# Minibinder variants against a TetR family regulator

The target was a TetR family transcriptional regulator from Enterobacteriaceae.

Target sequence: MSTYDKILRLTDTLIQQRGFLGFSYADLEKEIGIRKASIHHHFPGKTDLGLAYCEYKTGVFSQLDAALHDIPPGVQRLRAYLDAFAGCAEREEMCGVYAMLSDSHQFSSELQKAVSRLAQTEMLILKKRPCFRAEKRRAQVCRPS

Starting binder sequence: SEFARRVRRRLERVARLFPGERDPAAAAAQILNALLPPIHRHAKRKGRPVSEVRDELLEILENSRDPRDDVVRYLAA

In silico complex, binder last:
Amino acid sequence: MSTYDKILRLTDTLIQQRGFLGFSYADLEKEIGIRKASIHHHFPGKTDLGLAYCEYKTGVFSQLDAALHDIPPGVQRLRAYLDAFAGCAEREEMCGVYAMLSDSHQFSSELQKAVSRLAQTEMLILKKRPCFRAEKRRAQVCRPS
Amino acid sequence: SEFARRVRRRLERVARLFPGERDPAAAAAQILNALLPPIHRHAKRKGRPVSEVRDELLEILENSRDPRDDVVRYLAA
């Protein structure tokens, strides 16, 4: 696992435990055992880390969405979604997206928008797919001739 | 109590963060995600699995005539 990925996984844990504003690069350095200069190479500022975190979580939700693909939207999919996070729910931790939203008024405009988009992406797992009308267009796009 | 006030503040925050949410499953998820710390505290106090507390809260959210007040009462009990 790359240093970049290790930083983002630890960041997810720290956001869930303390919120985005509750930790620093010093905490990352201490837990991973790398120099701050290496962290700054990947994420020049904390806003850059926050933006990368939103991308990381979008990927997590994309994988979850794919895993839940065959479960109908609504209560059935909600139960499956909650069960997928059962291990996380066994700890005294906030939801990472909720933790980001709760502090987001203190973020740069760019990061606020990224957090808002991430929150929308999470909820789409539970709903019907956007672009449902694209099924006719999908027959043209999804199958090579 | 102070704990009940904290739970109410989290519910009020959800309403502000998601003011137009019409999908019942998404709305329930937003509430449960906001209440994870109170859920953990309640489960620990009662010696119960978090998943059981979560499932009971989902039942309240689906079936109660006054789900927000019932959630607060459940978690504060």

Every structure and binding outcome here came from computation, not from experiment.

## 1. A25I+A26I+L58I

The model suggested that A25I+A26I+L58I left affinity far higher than in the starting design, and this mutant became the current lead. On binder helix 2, I25 kept alanine's contacts with target G74 and L78 and added V75, while position 26 moved from target K127 to M123 and L126. On helix 3, position 58 shifted from target R79 to L78. Binder N33 also gained a hydrogen bond to target Y81, and binder E21 lost its salt bridge to target K127. Fuller packing against nonpolar residues probably explained the gain, though no replacement was tested alone.

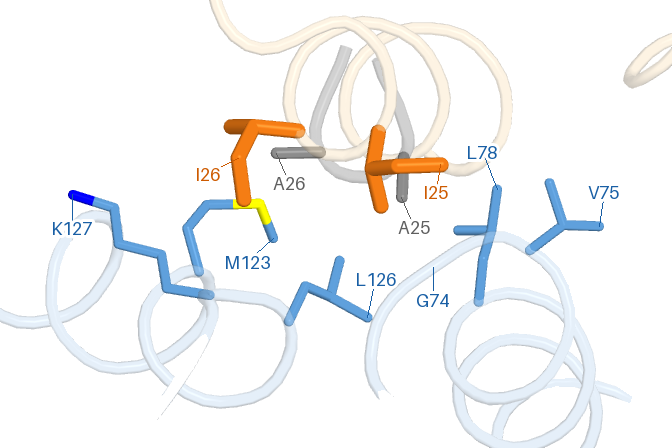
A25I and A26I near target G74, V75, L78, M123, L126 and K127, with old side chains gray, new ones orange and target residues blue. Only one of the repeated predictions is pictured each time, with dashes for its possible hydrogen bonds; the text follows the consensus of the predictions, so the two can differ.

## 2. I25P+N33H+H40L

The I25P+N33H+H40L mutant was predicted to perform far worse than the current lead. It could not be placed reliably on the target. In the lead, I25 had packed against target G74, V75 and L78, N33 had hydrogen-bonded to target Y81, and H40 to the backbone of target A89 and E90. All three replacements lay in helix 2, and any could have been responsible.

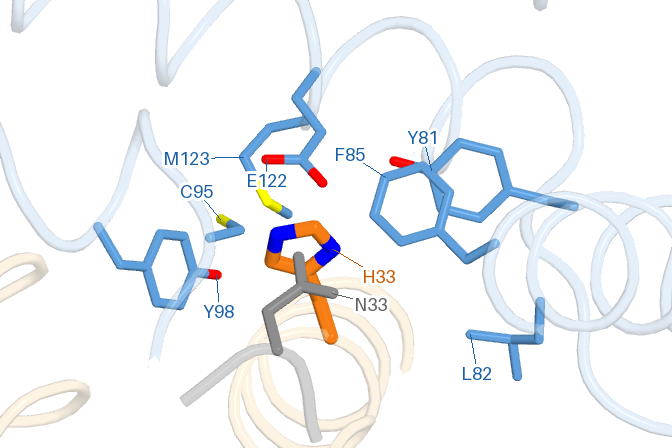
N33H among target Y81, F85, C95, Y98 and E122.

## 3. R10V

When R10V was put into the binder, predicted affinity fell sharply. Both side chains at this helix 1 position only grazed target Y98, although binder R13 lost its packing on that ring. The contacts did not explain so large a drop. Valine's low helix propensity may have contributed.

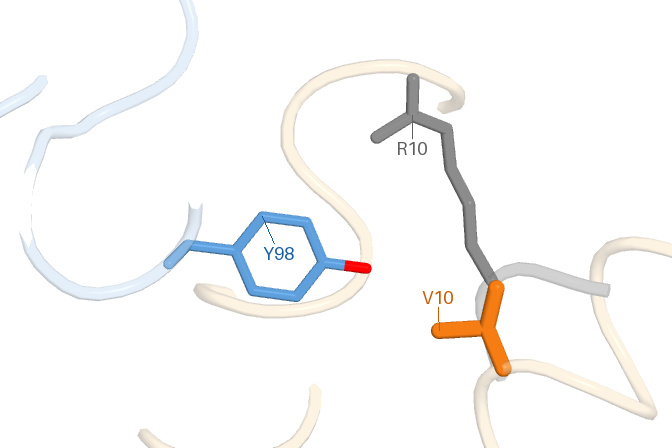
R10V beside target Y98.

## 4. F18M+N33W+H40R

The model suggested that F18M+N33W+H40R left affinity far lower than before. No dependable complex emerged. Previously, binder loop residue F18 had rested on target L101, while N33 and H40 had supplied hydrogen bonds. Tryptophan may have been too bulky for asparagine's place beside target Y81, but its effect was not isolated.

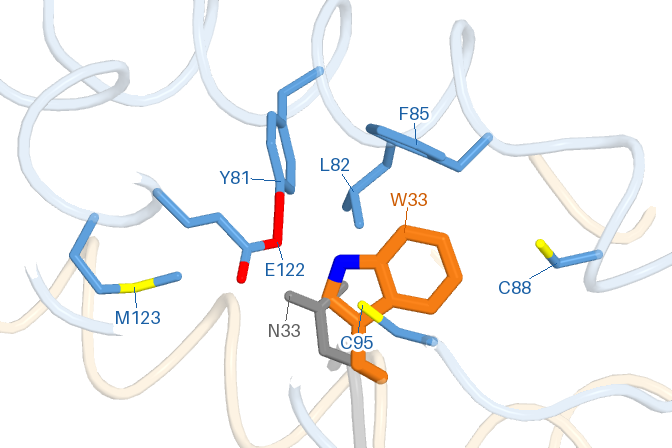
N33W among target Y81, L82, F85, C95 and M123.

## 5. L36Y+D55S+I58W

Against the target, L36Y+D55S+I58W performed much worse than the current lead in the predictions. Its binding position was too uncertain to assign contacts. In the lead, L36 had packed against target A89, I58 against target L78, and D55 had formed a salt bridge with target R79. Two large rings may have crowded the interface, and serine lacked the charge to pair with arginine.

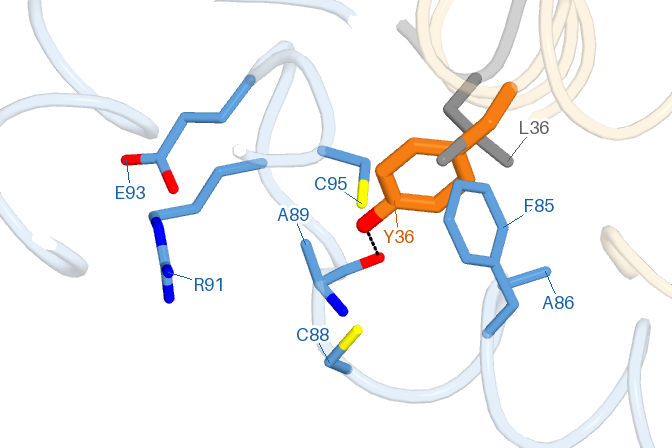
L36Y near target F85, A86, A89 and C95.

## 6. I58Q

With I58Q in the binder, computed affinity dropped steeply. Glutamine still lay against target L78, and new contacts appeared between binder N33 and target C95 and between binder R41 and target E92. The likely cost was chemical: an amide pressed against leucine gives up water without receiving hydrogen bonds in return.

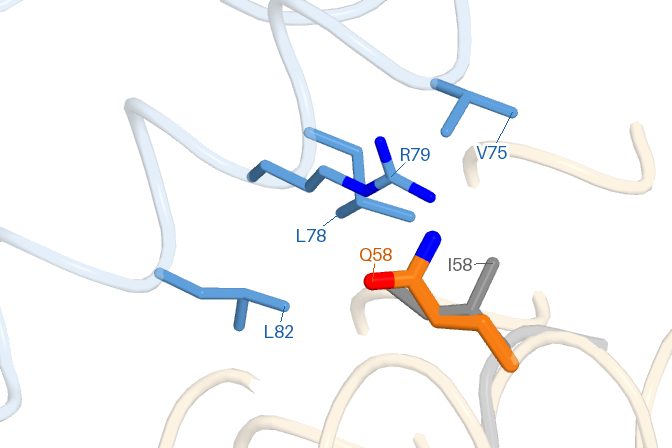
I58Q near target V75, L78, R79 and L82.

## 7. R10W+V14Y+I26W

The model indicated that R10W+V14Y+I26W lowered affinity greatly. It found no convincing bound arrangement. Binder R10 and V14 had only brushed target Y98, whereas I26 had sat against target M123 and L126. Three aromatic side chains may have needed more room than these sites offered.

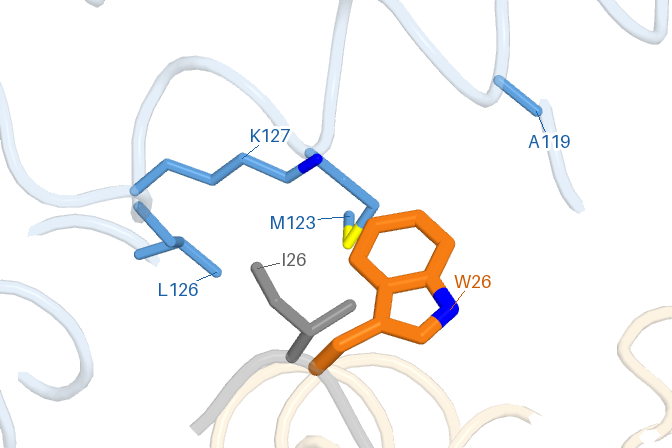
I26W laid onto the earlier design's pose, near target A119, M123, L126 and K127.

## 8. K44H

The K44H mutant was predicted to perform on par with the current lead and was not kept. On helix 2, lysine had made only marginal contact with target E92, and histidine found no consistent partner. Binder L36 picked up target C95. Position 44 apparently contributed little in this design.

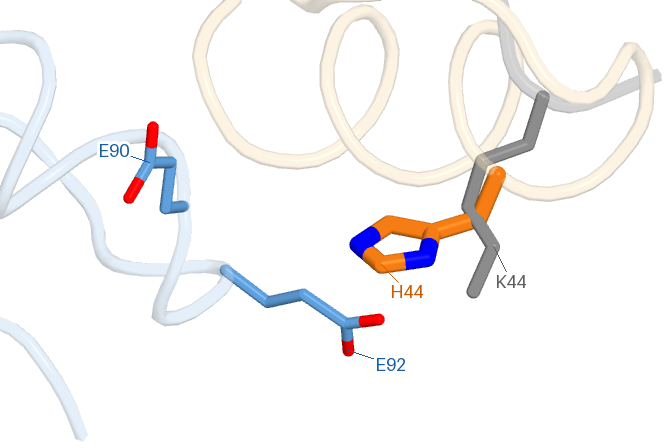
K44H near target E90 and E92.

## 9. L17W

When L17W went into the binder, predicted affinity rose, and the mutant became the current lead. From helix 1, tryptophan kept leucine's contacts with target Y98 and L101 and extended to S102. Binder F18 gained target Y98 and A119, and binder N33 also reached Y98. In exchange, binder R13 and A34 lost target Y98, and I26 lost target L126. The broad ring probably covered this patch more fully.

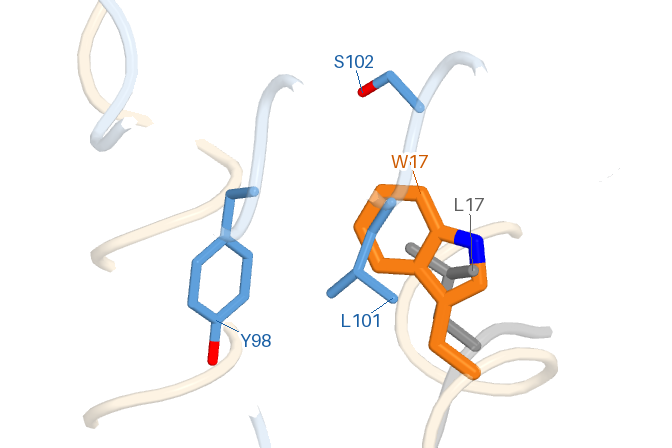
L17W against target Y98, L101 and S102.

## 10. I25Q+H40K

The model suggested that I25Q+H40K left affinity far below that of the current lead. Q25 retained target G74 but lost V75 and L78. K40 hydrogen-bonded to the backbone of target A89 and E90, while giving up histidine's packing on target E92. Lost nonpolar contact at position 25 was a plausible cause, although lysine may have shared the blame.

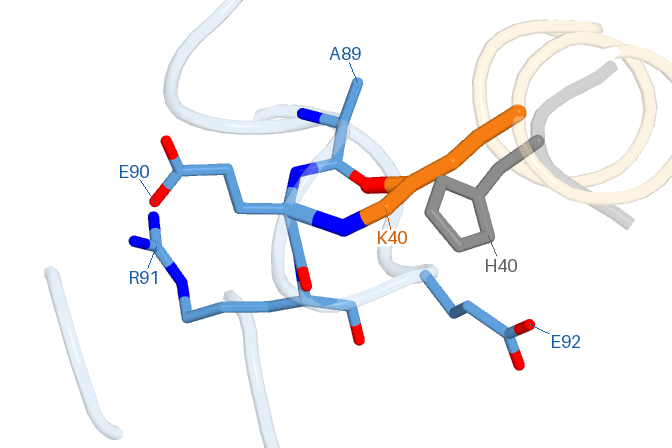
H40K near target A89, E90, R91 and E92.

## 11. H40L

Against the target, the H40L mutant was predicted to do worse than the current lead. Leucine stayed on target A89 and E92 but lost the contact with E90 and the hydrogen bond to the A89 backbone. Binder P37 also parted from target M94. A bulky, wholly nonpolar side chain may have been a poor match for this acidic spot, where a target helix runs into a loop.

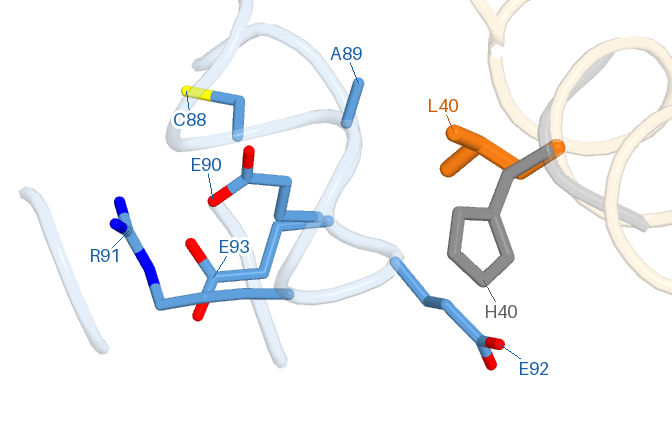
H40L near target A89, E90, E92 and E93.

## 12. R41Y+V50R

Once R41Y+V50R was introduced, modelled affinity fell a long way. Y41 lost arginine's faint contact with target E92. On helix 3, V50 had skimmed target A89, whereas R50 formed a salt bridge with target E90. Elsewhere, binder A29 traded target M123 for Y81, P37 lost target M94, and binder R54 came near the like charge of target R79. These shifts may have outweighed the new ion pair.

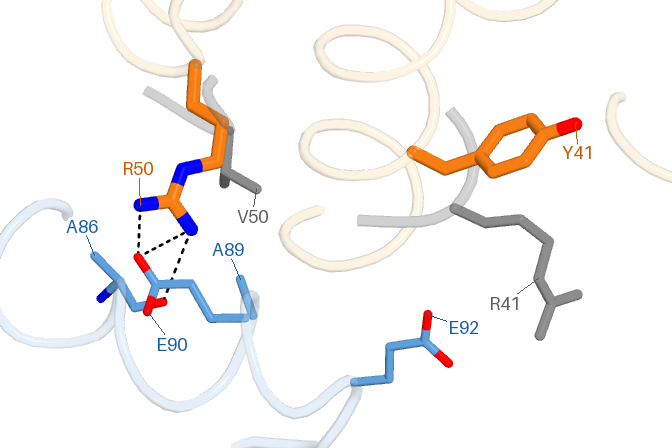
V50R and R41Y near target A86, A89, E90 and E92.

## 13. F18V+Q30S+R54E

According to the model, F18V+Q30S+R54E left affinity much lower than before. E54 still packed against target L82, but the salt bridge with target D83 gave way to two neighboring negative charges. V18 lost phenylalanine's contacts with target Y98, L101 and A119 and scarcely reached M123. Position 30 remained peripheral. Both repulsion and lost packing probably mattered.

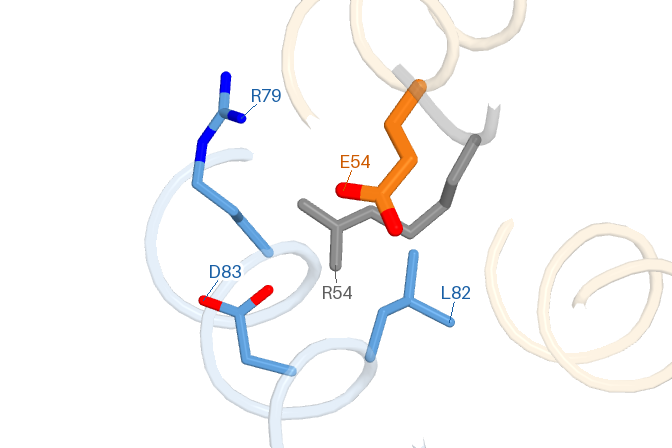
R54E near target R79, L82 and D83.

## 14. W17Q+Q30I+L32M

The W17Q+Q30I+L32M mutant was predicted to perform far worse than the current lead. Q17 held target L101 but lost Y98 and S102. I30 made little contact, and M32 lay against target L82 as leucine had. Binder A29 also lost target M123. Removing the ring was the most visible change, but the drop could not be assigned to it alone.

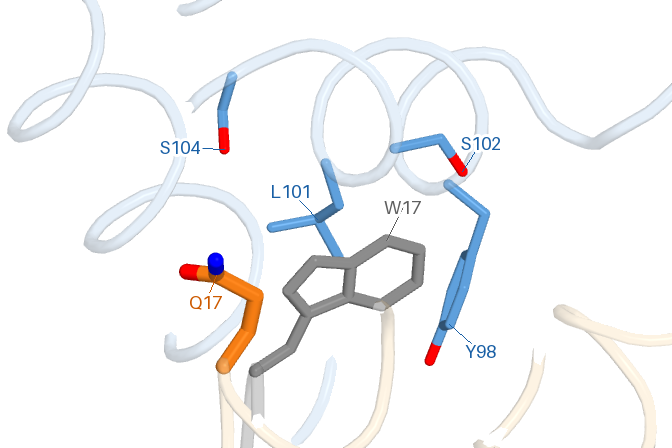
W17Q near target Y98, L101, S102 and S104.

## 15. H40G+E62L

When H40G+E62L was put into the binder, predicted affinity rose, making this mutant the current lead. Glycine gave up the hydrogen bond to the target A89 backbone and hardly touched A89 or E92. However, binder L36 gained target F85 and A89, and P37 gained target E93. On helix 3, L62 only grazed target V75, as glutamate had. Removing histidine may have let helix 2 settle closer, though neither replacement was tested separately.

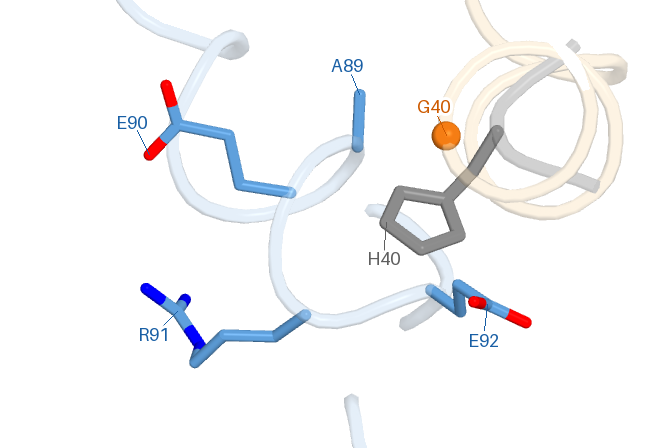
H40G near target A89, E90, R91 and E92.

## 16. W17Q+A34N+K44Y

The model suggested that W17Q+A34N+K44Y left affinity about where it was, and the current lead stayed. Q17 again lost target Y98 and S102, while N34 packed against Y98, which alanine had scarcely reached. Y44 lost the salt bridge to target E92 and the hydrogen bond to the E90 backbone that lysine made in this lead. N34 may have compensated, but the contacts did not fully explain the tie.

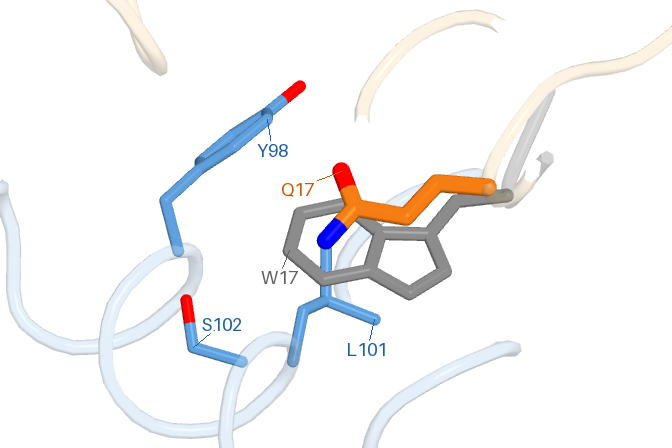
W17Q beside target Y98, L101 and S102.

## 17. W17F+L36W+G40R

Against the target, W17F+L36W+G40R was predicted to perform worse than the current lead. F17 kept all of tryptophan's partners, W36 added target L82 to F85 and A89, and R40 formed a hydrogen bond to the target A89 backbone and a salt bridge with E92. Meanwhile, binder P37 lost target E92 and E93, and K44 lost its hydrogen bond to target E90. The added bulk may have pushed helix 2 off the target loop.

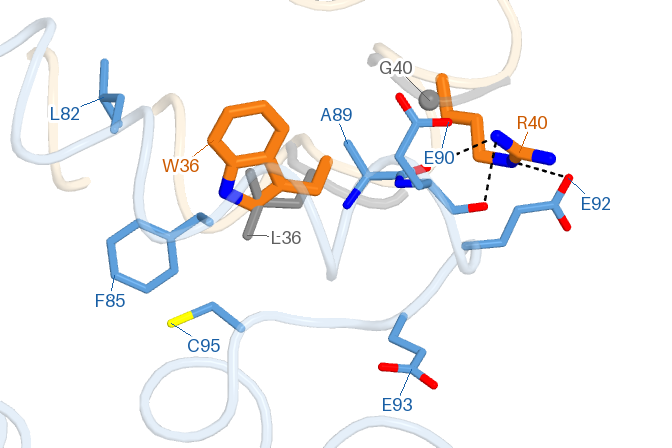
L36W and G40R near target L82, F85, A89, E90 and E92.

## Final design and target preferences

The best design was mutant 15, which carried L17W+A25I+A26I+H40G+L58I+E62L. It was predicted to bind far better than the start, with a confidently modelled interface.

Final binder sequence: SEFARRVRRRLERVARWFPGERDPIIAAAQILNALLPPIGRHAKRKGRPVSEVRDELIEILLNSRDPRDDVVRYLAA

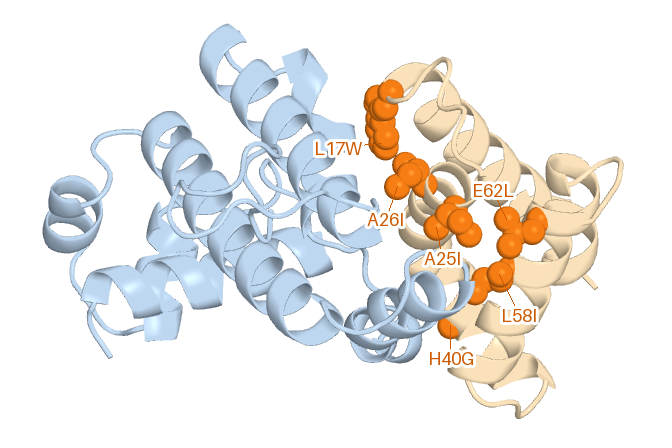
The whole final complex, with the target pale blue, the binder pale orange and side chains that differ from the start as orange spheres.

The predictions favored a largely nonpolar binder face centered on helix 2. Isoleucines at 25, 26 and 58, together with L32, covered target V75, L78, L82 and M123, and L36 met target F85 and A89. Aromatic residues at binder 17 and 18 covered the patch around target Y98 and L101. Tryptophan outranked leucine at 17, although one combination tolerated glutamine.

Polar contacts completed the interface: binder N33 with target Y81, R54 with target D83, and the apparently more dispensable K44 with target E92. Glycine at binder 40, introduced with L62, was favored beside the target loop on which P37 rested.

The predictions disfavored glutamine at binder 58, valine at 10 and leucine at 40, each tested alone. Combined replacements argued less directly against glutamine or proline at 25, a negative charge at 54, and large rings at 26, 33, 36 or 58. Overall, they favored preserving close packing over adding salt bridges at its expense.